Client: A glutamate on one strand of my target sits amid threonine, lysine and arginine side chains from my 67-residue minibinder. The target is a Tir chaperone protein (CesT) family protein from Succinivibrio.

Target sequence: MSLFASIIKELSELMELNIEVDANDSCLLEFGSLIITLQYRQAEDDIAIFSVVTDPEKISTLSESVLRAALCLSYNGTGTGMNFIGLLNENLVLTNYIPVEGITAEELLQRIYTFSQSAQNVHDSLIVMSNPNLKNKSSANSVSENDLDPMNFMSV

Starting binder: RLIRAQSIQKAATGKPGRALYEVVFLVEGDPPELTLVYVPVAIEPGDDLAEEEERVIAKGRAYVAAN

Backbone model:
Amino acid sequence: MSLFASIIKELSELMELNIEVDANDSCLLEFGSLIITLQYRQAEDDIAIFSVVTDPEKISTLSESVLRAALCLSYNGTGTGMNFIGLLNENLVLTNYIPVEGITAEELLQRIYTFSQSAQNVHDSLIVMSNPNLKNKSSANSVSENDLDPMNFMSV
Amino acid sequence: RLIRAQSIQKAATGKPGRALYEVVFLVEGDPPELTLVYVPVAIEPGDDLAEEEERVIAKGRAYVAAN
């Protein structure tokens, strides 16, 4: 069992989830409406954590306004929670890196939780900042989708 | 045009009643393309893992073919 697989086994116990690590030292977590990937990088001795923050149902095309919003969020790092925004196959991805040396499963869980909050904030901010017509905040019907439809597909 | 599942991985989820998978499909062409798709499926009583994965791949392939 690799060190990464060992840490993820402990994390699985803390989260009370069955987290499967693949042959490439990668695993997937569904966290709220987002999917978070953990990828161990052996050369760097760290865990890449990343999530797609564009929803193809709501941000189907990476317009100039979406890209400008992403740059505004990245300006001083606070809009992204000190995480990086990148582009992958017409989707925006939030990324960070977690050193493995000395990390506990509890610390990793905290990093995952903090990352997921930032990813959700970026997702929500991209929708608002890229659409100037989203000033009708009292009418919840246009954004009344409180949960992702679990049968929706997302292509990355 | 052929669409082949190249990898499949189950995501850990706390949501009851369904499973969620990441599938990477190879779409034959010139050049060939890789497409990553997240595929939810309902949990069917009596399915083993192989049967569940077969439904995942079939559903994901249909989605890729349509898009």
């Amino acid at each position: 069992m690799s060190l990464f697989a060992s840490i993820i086994k402990e994390l699985s116990e803390l989260m009370e989830l069955n987290i499967e690590v693949d042959a490439n030292d990668s695993c997937l977590l569904e966290f709220g409406s987002l999917i978070i990937t953990l990828q161990y990088r052996q050369a760097e001795d760290d865990i890449a954590i990343f999530s797609v923050v564009t929803d193809p149902e709501k941000i189907s095309t990476l317009s100039e306004s979406v890209l400008r919003a992403a740059l505004c969020l990245s300006y001083n790092g606070t809009g992204t929670g000190m995480n990086f925004i990148g582009l992958l196959n017409e989707n925006l991805v939030l990324t960070n890196y977690i050193p493995v040396e000395g990390i506990t499963a509890e610390e990793l869980l905290q990093r995952i939780y903090t990352f997921s909050q930032s990813a959700q904030n970026v997702h929500d901010s991209l929708i608002v900042m890229s659409n100037p017509n989203l000033k009708n905040k009292s009418s919840a019907n246009s954004v009344s989708e409180n949960d992702l439809d679990p049968m929706n597909f997302m292509s990355v | 045009r052929l669409i082949r599942a190249q990898s499949i991985q189950k995501a850990a989820t706390g949501k009851p009643g369904r499973a969620l998978y990441e599938v990477v499909f190879l779409v034959e062409g010139d050049p060939p393309e890789l497409t990553l798709v997240y595929v939810p499926v309902a949990i069917e009583p009596g399915d083993d893992l192989a049967e569940e994965e077969e439904r995942v791949i079939a559903k994901g392939r249909a989605y890729v073919a349509a898009n």

Consultant: That is target E30, met by binder T13, K15 and R18. A binder loop also pairs with that strand's backbone, while the binder's third strand lies along the target's C-terminal tail. Every structure and outcome here is computed, not measured.

Client: What does L49R do? Binder L49, on the helix, has no lasting contact with the target.

Consultant: It is predicted to boost binding, and this candidate becomes the running best. R49 forms a salt bridge with target E20. That pairing may help, as may simply having a charged side chain in place of a greasy one.

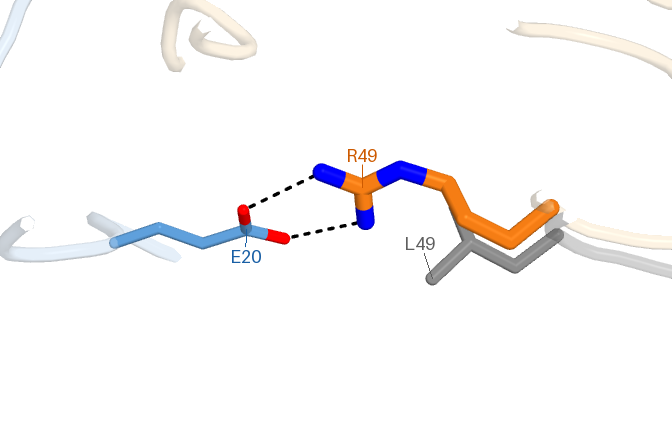
L49R beside target E20, with the old side chain gray, the new one orange and target residues blue. The close-ups each come from a single predicted structure, whose polar contacts are dashed; the text counts only contacts that most of the models share.

Client: And R49H, replacing the arginine that pairs with target E20?

Consultant: The predicted effect is negative, so R49 stays. Histidine finds no steady partner, probably because it is shorter and mostly uncharged.

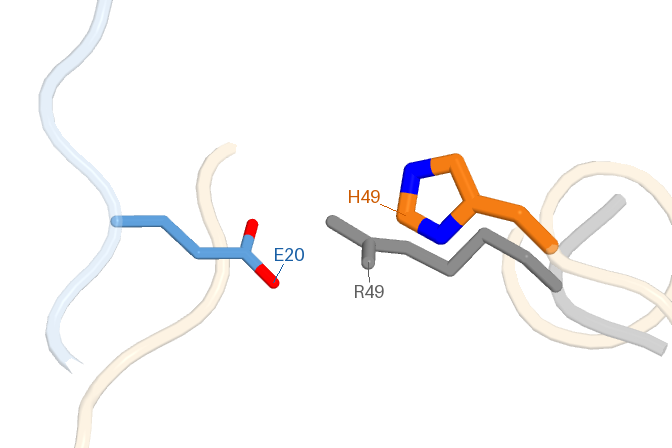
R49H, shown with target E20.

Client: In the binder's loop, T13 rests against target E30 and hydrogen-bonds to it. What about T13K?

Consultant: That is predicted to diminish binding greatly, and T13 is kept. The lysine lies against target L17 instead of E30. Although its charge complements glutamate, the short threonine seems to place its hydroxyl where a long lysine cannot place its amine.

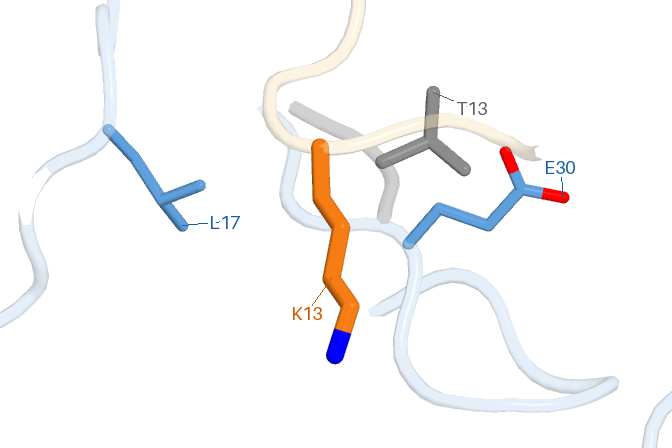
T13K with target L17 and E30, the old binder laid onto the new pose.

Client: Next door, binder A12 touches target L17 and I19, and its backbone hydrogen-bonds to those of L28 and E30. How does A12Y fare?

Consultant: The predicted effect is strongly negative. The candidate has no reliable placement on the target, so its contacts are unknown. A tyrosine ring probably cannot fit where the backbones come so close.

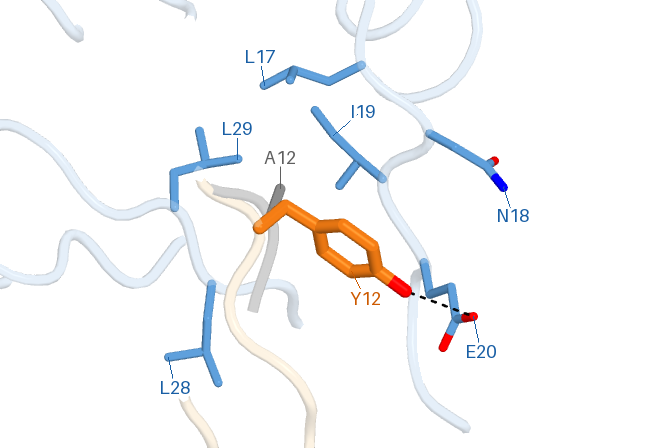
A12Y among target L17, N18, I19, E20, L28 and L29.

Client: What about A11D? That loop alanine leans on target L28.

Consultant: It is predicted to diminish binding sharply. No trustworthy bound arrangement emerges, but I suspect that holding a carboxylate against leucine, away from water, is costly.

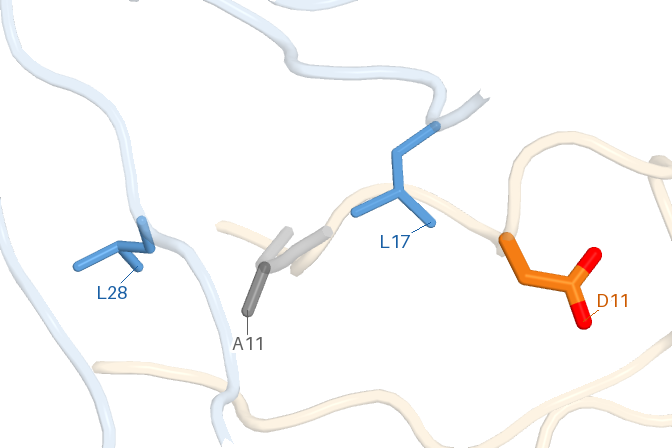
A11D with target L17 and L28, the variant laid onto the earlier design's pose.

Client: R18, on the binder's second strand, makes a salt bridge with target E30. What happens with R18H?

Consultant: The predicted effect is neutral, and the running best keeps R18. Histidine hydrogen-bonds to E30, which suggests that a polar contact can stand in for the salt bridge here.

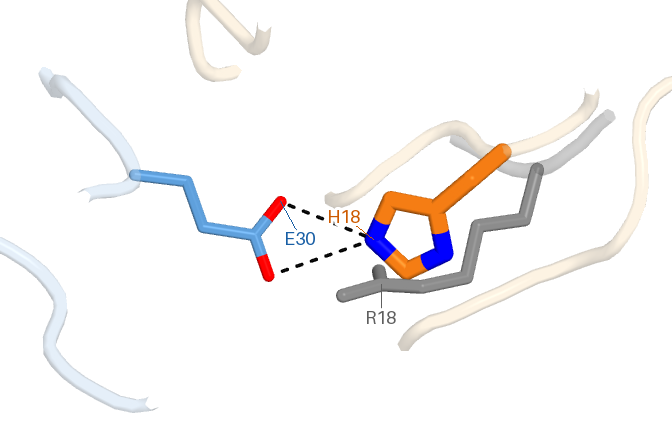
R18H next to target E30.

Client: Back on the helix, what does R49E do, given the arginine's bridge to target E20?

Consultant: Predicted binding is about unchanged, so R49 remains. E49 has no steady target contact, and the binder shifts: its Y63 gains a hydrogen bond to the backbone of target E57, while its Y38 leaves target I35. The bridge is apparently dispensable. Perhaps the shift compensates, or either charge suits this spot.

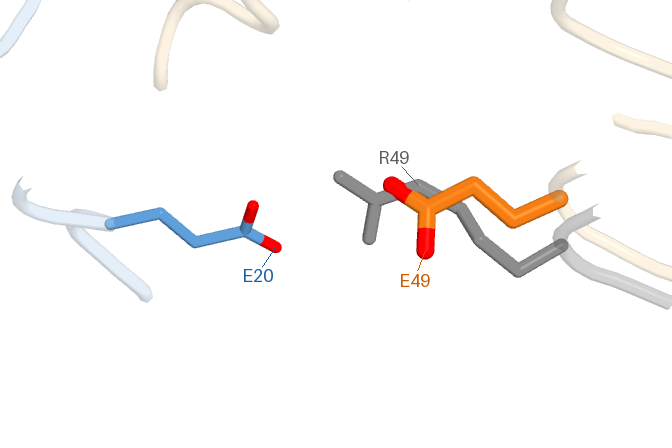
R49E, shown with target E20.

Client: Binder E22, on the second strand, lies against target L28. How about E22N?

Consultant: This replacement is predicted to leave binding much as it is, and it is not adopted. N22 still meets L28, though binder Q9 loses touch with target D22. The negative charge at binder position 22 seems unnecessary.

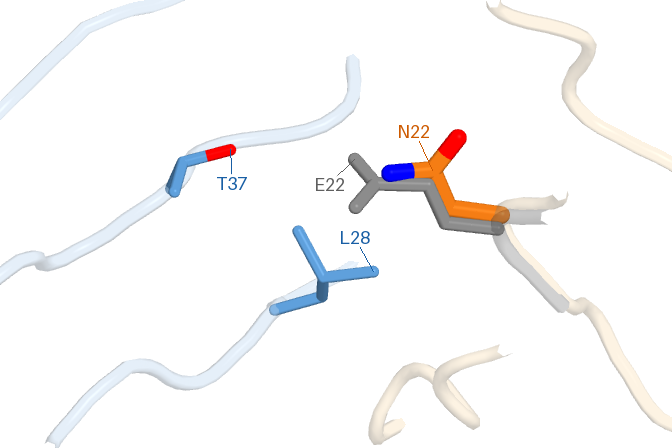
E22N near target L28 and T37.

Client: And E22Y, at that same contact with target L28?

Consultant: Here the predicted effect is negative. Tyrosine also reaches L28, but the binder moves on the target. Accommodating the ring may disturb the fit in a way the smaller asparagine does not.

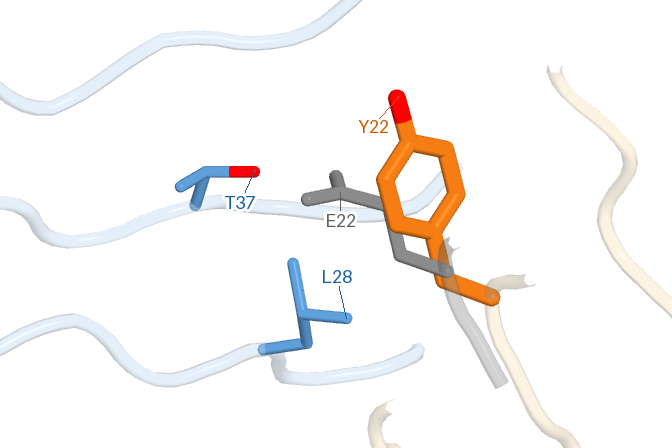
E22Y near target L28 and T37.

Client: On the binder's third strand, Y38 sits against target I35. What does Y38F change?

Consultant: The predicted effect is neutral, and Y38 stays. Phenylalanine keeps the I35 contact, so the ring probably matters more than the hydroxyl.

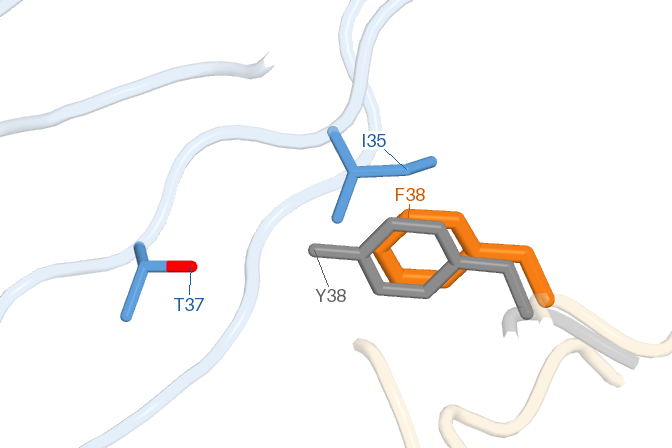
Y38F alongside target I35 and T37.

Client: Returning to the loop alanine that touches target L28, what about A11P?

Consultant: It is predicted to diminish binding. Proline contacts both L28 and I35 of the target, while binder L20 loses its contact with I35. The rigid ring may bend a loop that has to match the target's backbone.

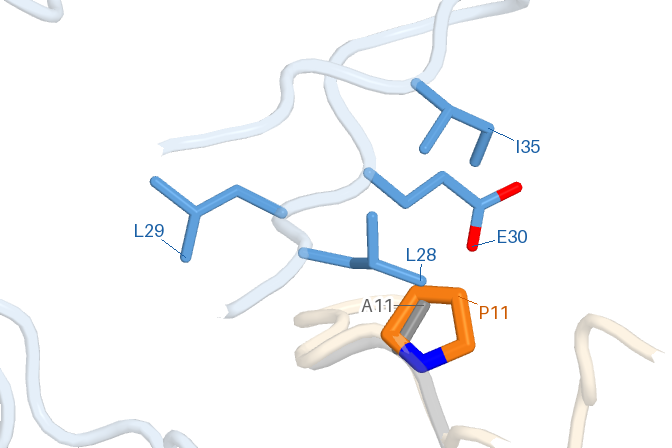
A11P with target L28, L29, E30 and I35.

Client: Q9, on the binder's first strand, touches target D22 and L28 and hydrogen-bonds to the backbone of S26. How does Q9F do?

Consultant: The predicted effect is negative. Phenylalanine spreads across target E20, D22, S26, C27 and L28, but the hydrogen bond is gone, and binder L20 comes away from target I35. A nonpolar ring is probably a poor match for this acidic, polar patch, however much it covers.

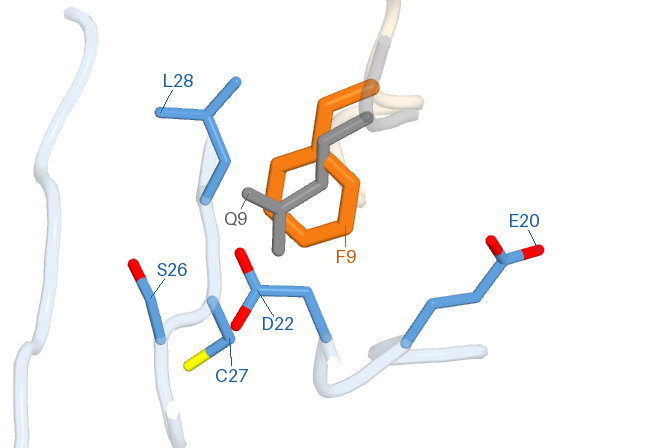
Q9F among target E20, D22, S26, C27 and L28.

Client: Binder L20, on the second strand, rests on target E30 and I35. What is the outcome of L20D?

Consultant: A large negative effect is predicted, so the running best still carries only L49R. This candidate cannot be placed with confidence. Aspartate would plausibly repel E30 and offer little to the hydrophobic I35.

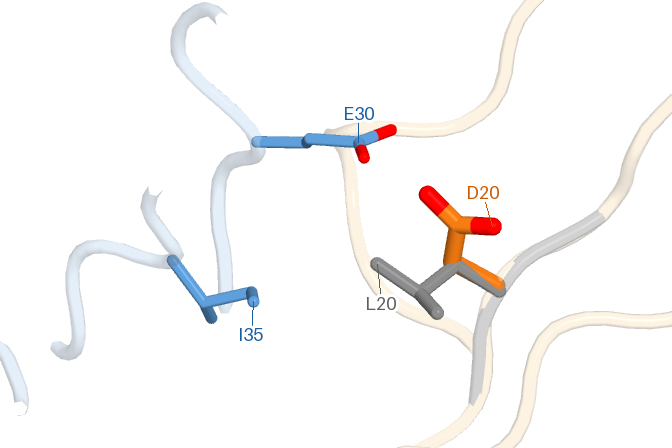
L20D with target E30 and I35, the variant laid onto the earlier design's pose.

Client: What about Q9R, replacing the glutamine that meets target D22, S26 and L28?

Consultant: The predicted effect is positive, making Q9R+L49R the running best. R9 forms a salt bridge with D22, hydrogen-bonds to S26 and still lies against L28. Arginine appears to preserve the polar bonding that phenylalanine lacks while adding a complementary charge.

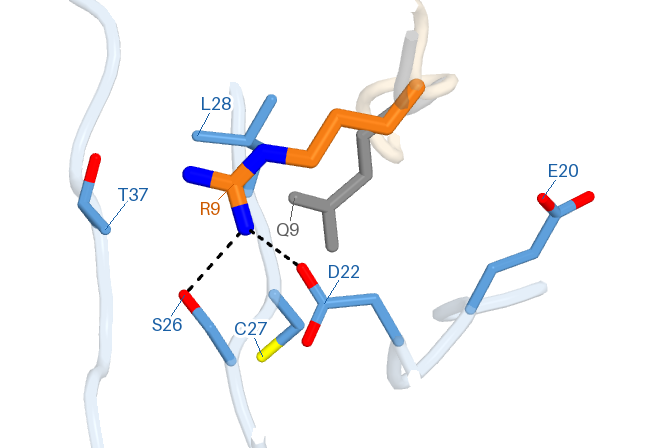
Q9R among target E20, D22, S26, C27, L28 and T37.

Client: On that background, how does A12L fare, at the backbone-paired alanine beside target L17 and I19?

Consultant: It is predicted to diminish binding severely. No dependable pose results. Leucine suits those neighbours chemically, so its size is the likelier problem.

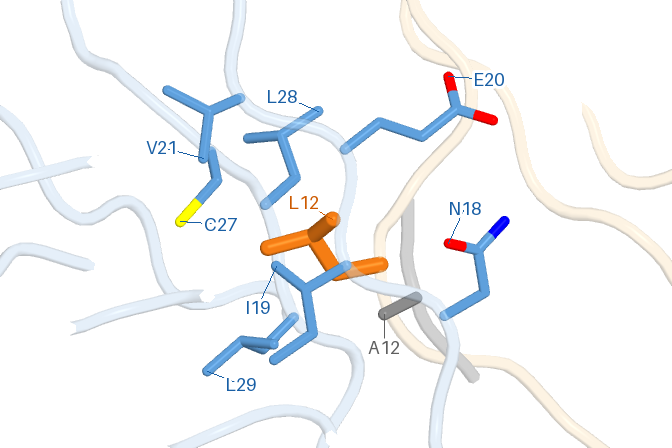
A12L with target N18, I19, E20, V21, C27, L28 and L29, the variant laid onto the earlier design's pose.

Client: And A12K, at the same alanine against target L17 and I19?

Consultant: The predicted effect is again strongly negative, with the binder's position left uncertain. Aromatic, aliphatic and charged replacements all fare alike, which points to a space too tight for a large side chain. A12 stays.

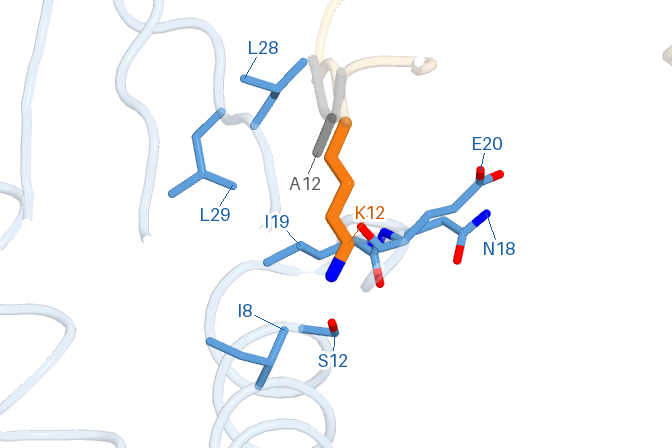
A12K with target I8, S12, N18, I19, E20, L28 and L29, the variant laid onto the earlier design's pose.

Client: What does L20V do, where the binder's leucine lies on target E30 and I35?

Consultant: It is predicted to boost binding and joins the running best. Valine only grazes E30 and I35, so the contacts do not explain the gain. Its branched side chain favors strand geometry and might steady the binder, without the charge that aspartate brings.

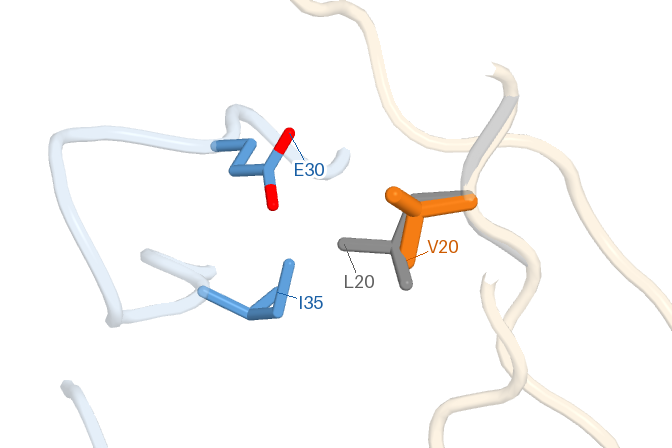
L20V with target E30 and I35, the old binder laid onto the new pose.

Client: Which candidate is best overall?

Consultant: Q9R+L20V+L49R, whose predicted effect relative to the start is strongly positive, with a confidently modelled interface.

Final binder: RLIRAQSIRKAATGKPGRAVYEVVFLVEGDPPELTLVYVPVAIEPGDDRAEEEERVIAKGRAYVAAN

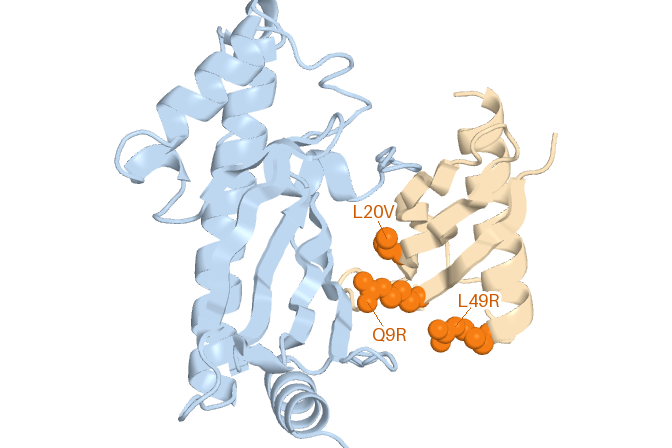
The whole final complex, with the target pale blue, the binder pale orange and the side chains of Q9R+L20V+L49R as orange spheres.

Client: So what does this target want from a binder?

Consultant: The predictions favor a loop that fits closely against the target strand bearing L28 and E30, with alanines at binder positions 11 and 12 and threonine at 13. Binder T13, K15 and R18 give target E30 its polar partners, and histidine also serves at 18. They also favor arginine at binder position 9, facing target D22 and S26, and a compact, nonpolar valine at 20.

Elsewhere there is more latitude. Binder position 49 does about as well with glutamate as with arginine, 22 accepts glutamate or asparagine, and 38 takes tyrosine or phenylalanine against target I35. Binder residues 35 to 38 and Y63 line the target's tail from N152 to V156, though of these only position 38 is varied here.

The predictions weigh most heavily against bulk at binder position 12, aspartate at 11 or 20, and lysine at 13. They also disfavor proline at 11, phenylalanine at 9, tyrosine at 22 and histidine at 49. Throughout, they favor matching the local space and polarity over simply touching more of the target.